# Side-chain swaps in a minibinder against HesB

The surface that the binder covered on the Fe-S cluster assembly protein HesB, from Pseudonocardiaceae, comprised two stretches of β-strand, part of a helix and the adjoining loops. The 81-residue minibinder met it mainly with three strands, one of which paired with a target strand through backbone hydrogen bonds. All structures and effects on binding described here were predicted by computation, not measured in a laboratory.

Target sequence: MLVLTPAAVAVVNTLTTAQGWSEDAGLRISAADAPEEGRLQVELAPEPAAQDQVLADSGARVFLDPSAASTLDDKVLDADIDEQGAAHFVLGAQTNDNHTP

Starting binder sequence: GPPWTYGRNVTIDPERGRAWLFLELEDPEGEVAIYAILLPPDPEERRRLVERLARRIERALAEGPENPFEALREIVREVLQ

The two are predicted to dock like this:
Amino acid sequence: MLVLTPAAVAVVNTLTTAQGWSEDAGLRISAADAPEEGRLQVELAPEPAAQDQVLADSGARVFLDPSAASTLDDKVLDADIDEQGAAHFVLGAQTNDNHTP
Amino acid sequence: GPPWTYGRNVTIDPERGRAWLFLELEDPEGEVAIYAILLPPDPEERRRLVERLARRIERALAEGPENPFEALREIVREVLQ
Repeated sequence: MLVLTPAAVAVVNTLTTAQGWSEDAGLRISAADAPEEGRLQVELAPEPAAQDQVLADSGARVFLDPSAASTLDDKVLDADIDEQGAAHFVLGAQTNDNHTP
Repeated sequence: GPPWTYGRNVTIDPERGRAWLFLELEDPEGEVAIYAILLPPDPEERRRLVERLARRIERALAEGPENPFEALREIVREVLQ
């Protein structure tokens, strides 16, 4: 199952709150229908699709279509907001790496 | 083509007139970076910004940078400045 860091939870909450949709809104990650292998598509969605996996943590919601849920099963979503105010997400492997600043 | 994949996607809120640009970059090892950028509310300014970003990103990535994630980060910084 995809794991969200506390920073990712905070950033997702910031984006969905800024969008101003319902509390059902979340960050949606899906496999693109493109023929390219492994490409992910990311968007803000007002609600999950019928077959999405829904991850919820402290009001942050992430929706994964079945393909993305499988692809990201062993990943961690991390995030920050840069100095320009743009949100930046990173998906990486679930390892017990020591993240030293 | 390059060994990484690049995509962009726009989410529009017509009720509030807000739009978000998502930029996605994935390398062959599975590392993914995603930027979410709030676009200006004016449709013309929005289109110009997206086009400027797209041109700079595609040009820089086509040159085969050593670190495509850093190249993307720098372009986002410059354009949003």

Each candidate was built on the best design so far and compared with it. Swaps were carried forward only where stated.

## Strand 2 and its neighbours

The candidate T11L+W20F+E24L ranked far worse than the starting design. Binder Trp20, on strand 2, had lain against target Leu15, Gln19 and Leu44 and hydrogen-bonded to Gln19, while binder Thr11 and Glu24 made only glancing contact. Phenylalanine cannot donate that hydrogen bond, but no reliable complex was predicted, and the loss could not be assigned to one swap.

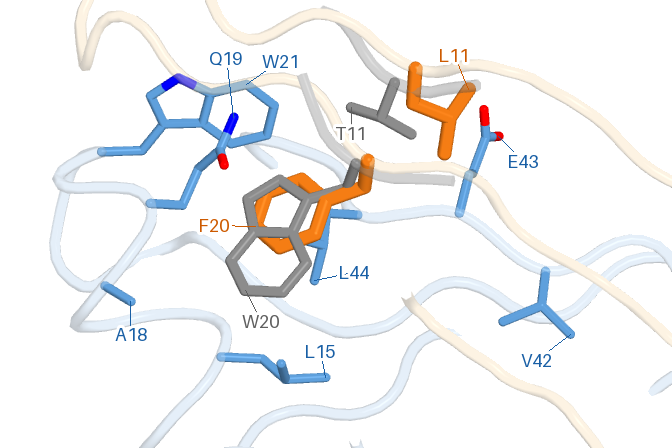
W20F and T11L laid onto the earlier design's pose near target Leu15, Gln19 and Leu44, with old side chains gray, new ones orange and target residues blue. Here and below, any dashes link polar atoms that lie close in one sampled model; the discussion ignores those that don't recur across predictions.

F22H, also on strand 2, ranked far worse. Binder Phe22 had rested on target Val42 and Glu43, and with histidine there the binder could not be placed with confidence. A smaller, more polar ring probably suited this largely nonpolar site poorly.

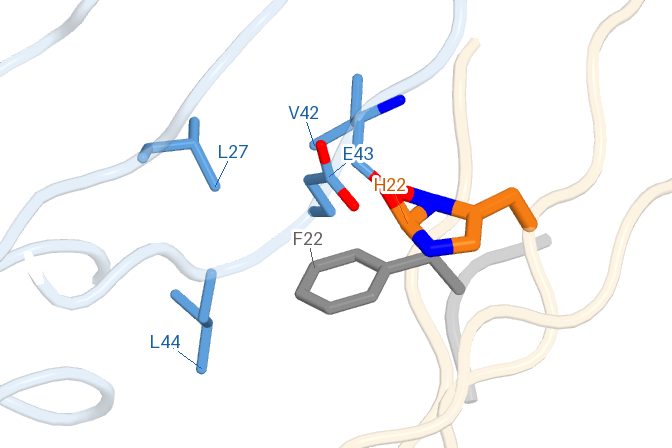
F22H beside target Leu27, Val42, Glu43 and Leu44.

With E24V, further along the strand, the design ranked far better, and the swap was kept. Binder Glu24 had grazed target Leu40; valine lightly touched both Leu40 and Val42, and binder Arg16 gained a hydrogen bond to the backbone of target Gly20. These small changes hardly explained the gain, which may have come from replacing a charge beside hydrophobic residues with a strand-favoring side chain.

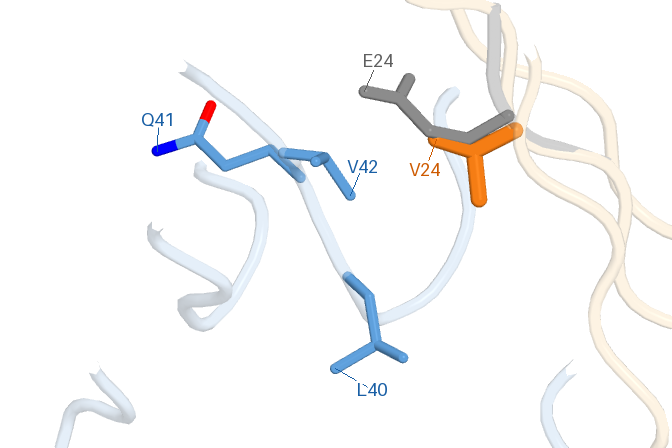
E24V beside target Leu40, Gln41 and Val42.

R16F+V32K+I34V ranked far worse and gave no dependable binding geometry. The binder's loop residue Arg16 had bonded to target Gly20, while on strand 3 its Val32 had covered target Leu40 and Leu91, and its Ile34 target Val42 and Phe89. Removing the hydrogen-bond donor, placing a charge among leucines or shortening the isoleucine could each have contributed.

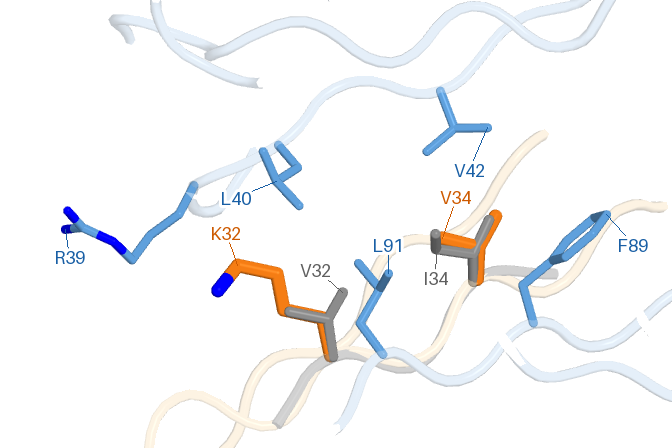
I34V and V32K near target Leu40, Val42, Phe89 and Leu91.

R18L left the ranking about the same. Binder Arg18, on strand 2, had hydrogen-bonded to the backbone of target Ala18 and Gln19, whereas leucine retained only the packing against Gln19. Those bonds apparently added little, perhaps because water competed for them.

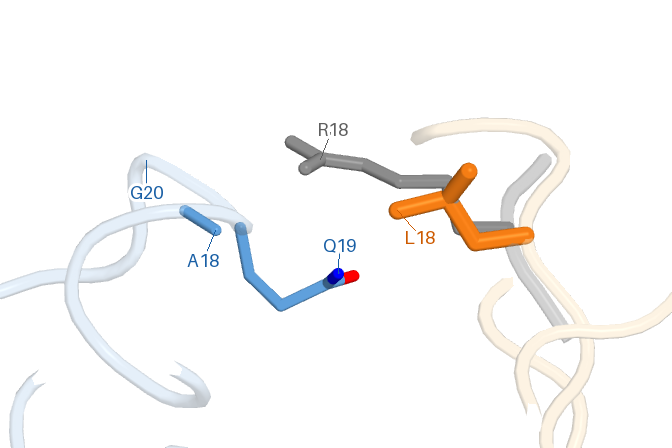
R18L beside target Ala18, Gln19 and Gly20.

The combination F22L+V24S+L80I ranked far worse, with no credible complex. Binder Phe22 had contacted target Leu27, Val42, Glu43 and Leu44, with Val24 nearby on the same binder strand, and Leu80 on binder helix 2 had met target Gln84. Reduced hydrophobic cover from strand 2 was a plausible cause, although the swaps were not separated.

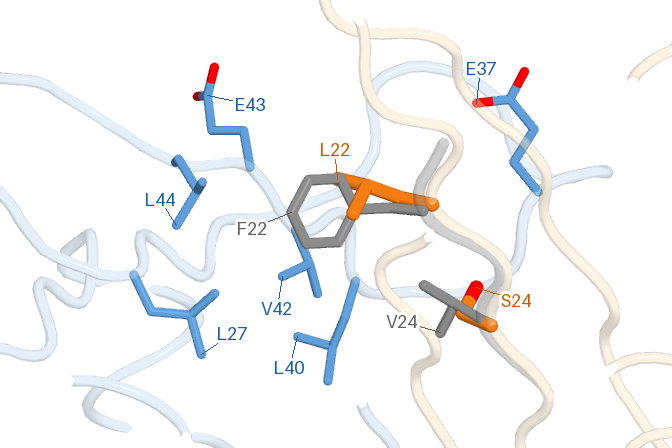
F22L and V24S laid onto the earlier design's pose near target Leu27, Leu40, Val42 and Leu44.

## The region around target His88 and Gln84

Y6H+R16Q+Y35R ranked worse. On binder strand 3, Arg35 preserved the tyrosine's contact with target His88 and added a salt bridge to target Asp82. However, binder Gln16 lacked the arginine's bond to target Gly20, and binder Leu80 lost its packing against target Gln84; binder position 6 stayed peripheral. The new charge pair evidently did not offset the other changes.

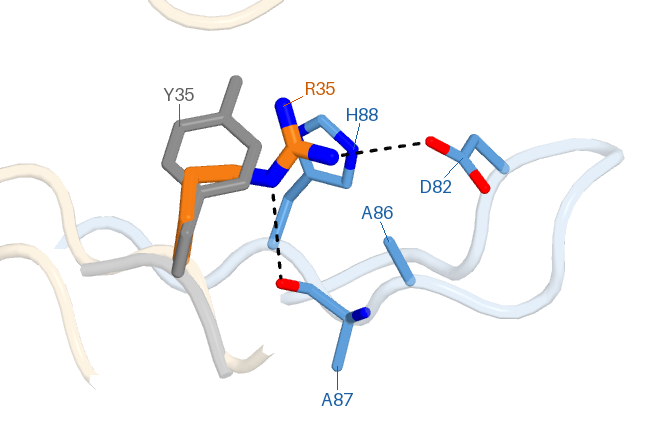
Y35R near target Asp82 and His88.

The single swap L80F also ranked worse. Leucine on binder helix 2 had fitted against target Gln84, which phenylalanine only brushed, suggesting that the larger, rigid ring could not settle in the same place.

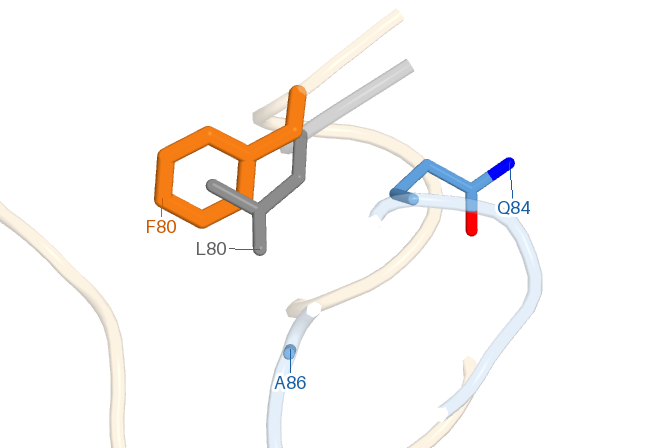
L80F near target Gln84 and Ala86.

Y35W ranked better and was carried forward. Like tyrosine, binder Trp35 lay against target His88, and binder Arg73 on helix 2 now packed there too. The broader indole may have covered the histidine more fully and helped position the arginine.

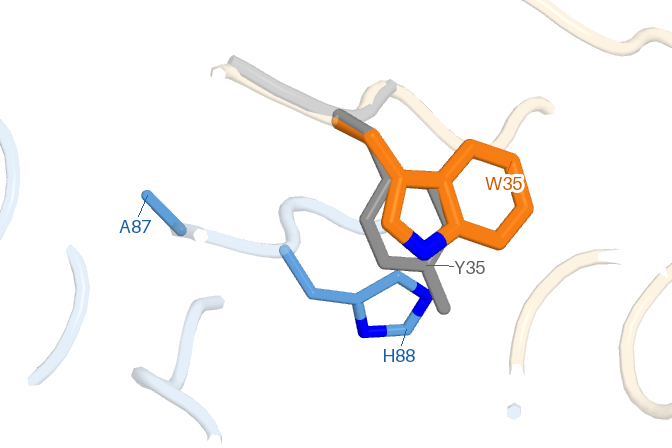
Y35W beside target Ala87 and His88.

## The flanks of the binder's sheet

T5R+I12Y+V32A ranked better and became the best design so far. On binder strand 1, Arg5 kept the threonine's contact with target Gly38 and added packing and a backbone-directed hydrogen bond at target Glu37, despite the like charge of target Arg39 nearby. Binder Ala32 stayed paired with target Leu91 but no longer reached Leu40. Binder Glu26 traded its salt bridge with target Arg39 for packing against Leu40 and a bond to its backbone. Binder position 12 had no steady contact before or after, and no swap could be credited alone.

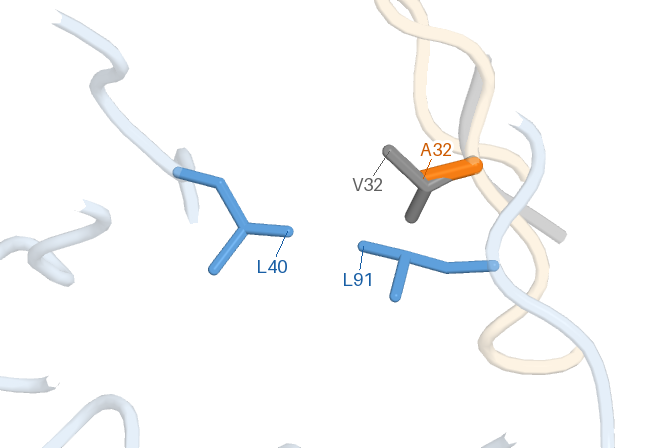
V32A beside target Leu40 and Leu91.

The ranking was essentially unchanged by E31L. Binder Glu31, on strand 3, had skimmed target Leu91 and Gly92, and leucine added only a faint contact with target Val90, probably burying too little surface to matter.

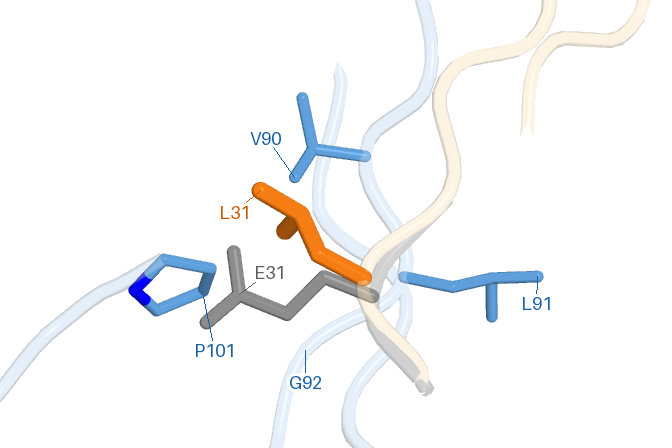
E31L near target Val90, Leu91, Gly92 and Pro101.

W20F on its own ranked about the same. Binder Phe20 gave up the hydrogen bond to target Gln19 but packed against target Leu15, Gln19, Trp21 and Leu44. Elsewhere, binder Glu26 regained its salt bridge and binder Arg18 lost its bond to target Ala18. Either aromatic ring seemed adequate here, hinting that W20F alone did not explain the first candidate's result.

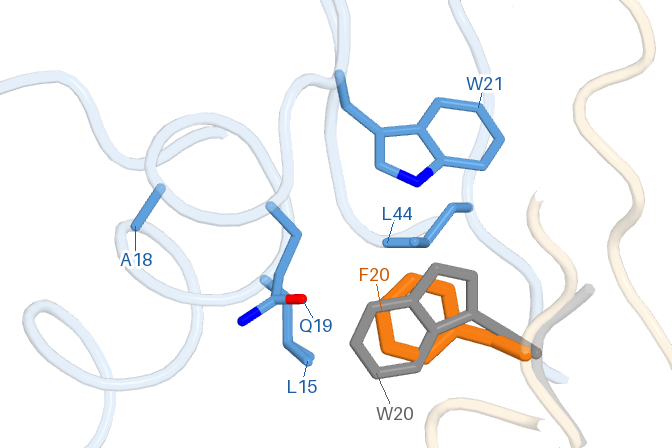
W20F among target Leu15, Gln19, Trp21 and Leu44.

G7D+E26L+R73H ranked far worse. Binder Asp7 formed a salt bridge with target Arg39 where glycine had made no lasting contact. Binder Leu26 and His73 preserved packing, but the bond from Glu26 to the target Leu40 backbone disappeared, as did the salt bridge and hydrogen bond from Arg73 to target Asp80 and His88. These polar losses may together have outweighed the gain.

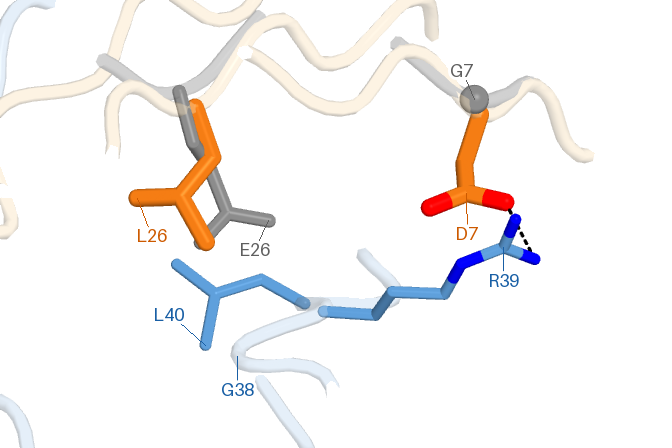
E26L and G7D near target Gly38, Arg39 and Leu40.

## The paired strand and adjoining hydrophobic surface

With I37Y, on strand 3, the candidate ranked far worse. Tyrosine pressed on target Ala86, which isoleucine had scarcely reached, and binder Ile34 gained contact with target Leu91, but binder Leu80 came away from target Gln84. The ring may have displaced helix 2, though the contacts did not account for so large a drop.

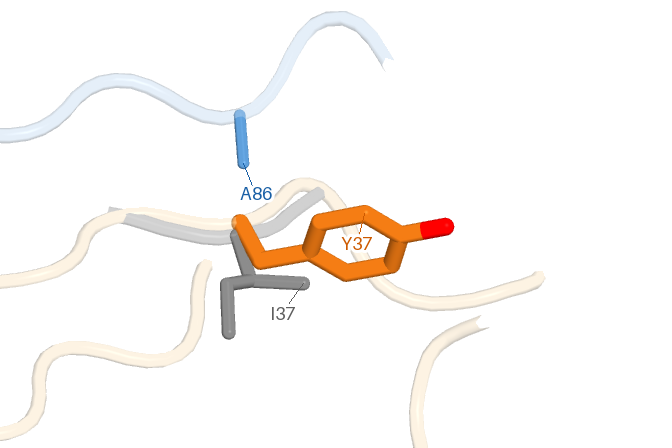
I37Y beside target Ala86.

A36Y ranked worse. Binder Ala36 had touched target Leu15 and shared a backbone hydrogen bond with target Ala87. Tyrosine reached further, to target Val11 and Phe89, but that bond was lost, along with the packing of binder Trp20 on target Leu15 and binder Leu80 on target Gln84. The extra bulk probably wedged the paired strands apart.

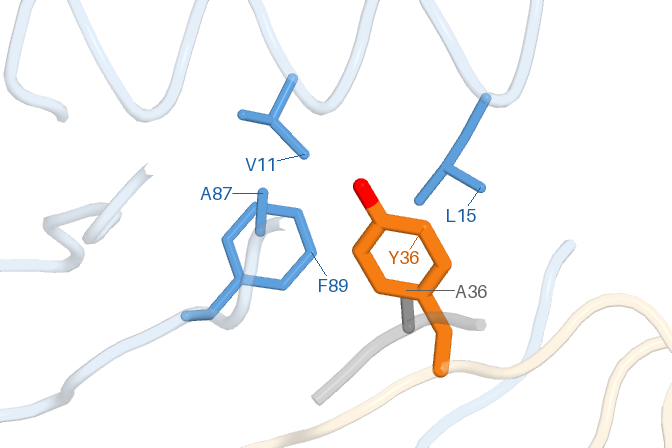
A36Y among target Val11, Leu15, Ala87 and Phe89.

A19G+W20F+A33S ranked better, and all three swaps were retained. Binder Ser33 hydrogen-bonded to target His88, which alanine had only grazed. Binder Phe20 lay against target Leu15, Ala18 and Leu44 without the bond to Gln19, and binder Gly19 made slight contact with that glutamine. Packing extended from binder Arg5, Ile34 and Trp35 to target Arg39, Leu91 and Asp82, respectively, while binder Arg73 lost its salt bridge and its packing on target His88. Since W20F alone had been neutral, the gain probably required one or both of the other swaps.

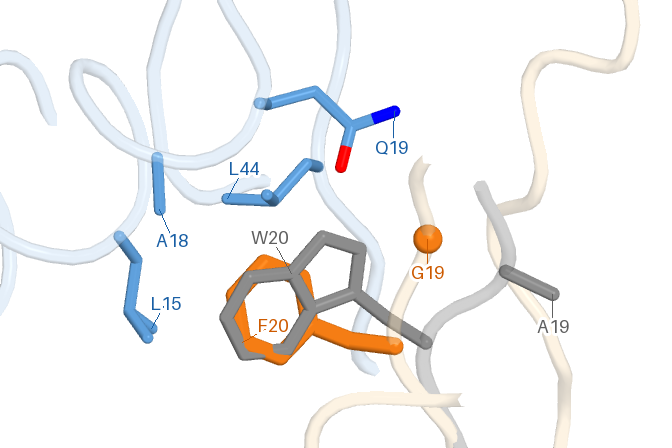
W20F and A19G near target Leu15, Ala18, Gln19 and Leu44.

The candidate R5H+G30R+A36N ranked far worse. Binder His5 lacked the arginine's hold on target Glu37, and binder Arg30, like the glycine before it, made only marginal contact. Binder Asn36 kept the alanine's contacts but set a polar amide against target Leu15, while binder Thr11 detached from target Trp21 and Leu44. A loosened strand 1 or a poorly satisfied amide could have been responsible.

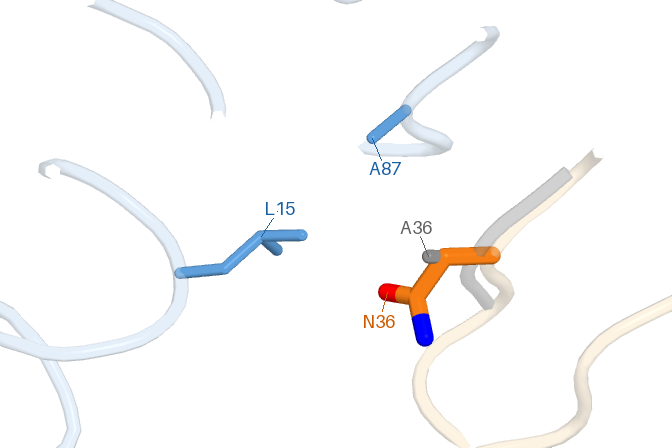
A36N beside target Leu15 and Ala87.

F22R+I34V+L80V likewise ranked far worse, and no trustworthy complex emerged. It put a charge where binder Phe22 had covered target Leu27, Val42 and Leu44, and shortened binder Ile34 and Leu80, which had met target Phe89 and Gln84. Every candidate that replaced Phe22 fared similarly, although only F22H isolated that position.

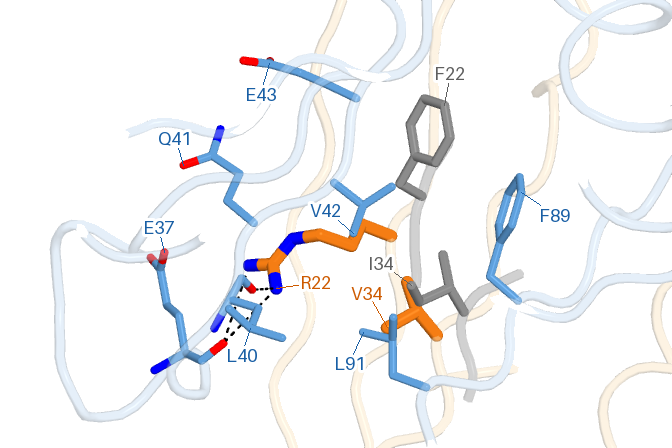
F22R and I34V near target Val42, Glu43, Phe89 and Leu91.

## The whole interface

The best design overall carried T5R+I12Y+A19G+W20F+E24V+V32A+A33S+Y35W. It ranked far better than the starting design, and its interface was predicted with confidence.

Final binder sequence: GPPWRYGRNVTYDPERGRGFLFLVLEDPEGEASIWAILLPPDPEERRRLVERLARRIERALAEGPENPFEALREIVREVLQ

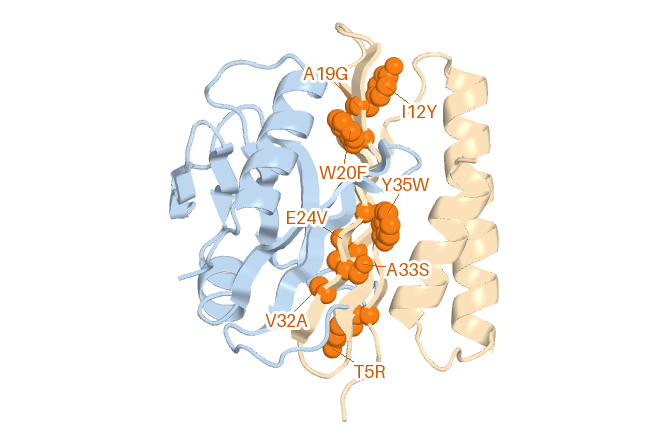
The final complex, with the target pale blue, the binder pale orange and side chains that differ from the start shown as orange spheres.

The predictions favored a binder that paired its backbone at positions 32, 34 and 36 with target Leu91, Phe89 and Ala87 and covered the adjoining hydrophobic surface. Over target Leu15, Val42, Leu44 and Phe89, the preferred binder residues were phenylalanine at 22, phenylalanine or tryptophan at 20, valine at 24 and a small alanine at 36. Isoleucine at 34 also belonged to this patch, though it was changed only in combinations. Tryptophan at 35 suited target His88, and leucine at 80 suited target Gln84.

Around this core, the favored design offered hydrogen bonds from Arg5 and Glu26 to the target backbone and from Ser33 and Arg73 to target His88, although none was tested singly. Binder positions 18 and 31 tolerated leucine without benefit. The predictions argued against polar or charged side chains at binder positions 22 and 24, and against bulky rings at 36, 37 and 80. An added salt bridge or wider contact did not ensure better predicted binding when established interactions were lost along the way.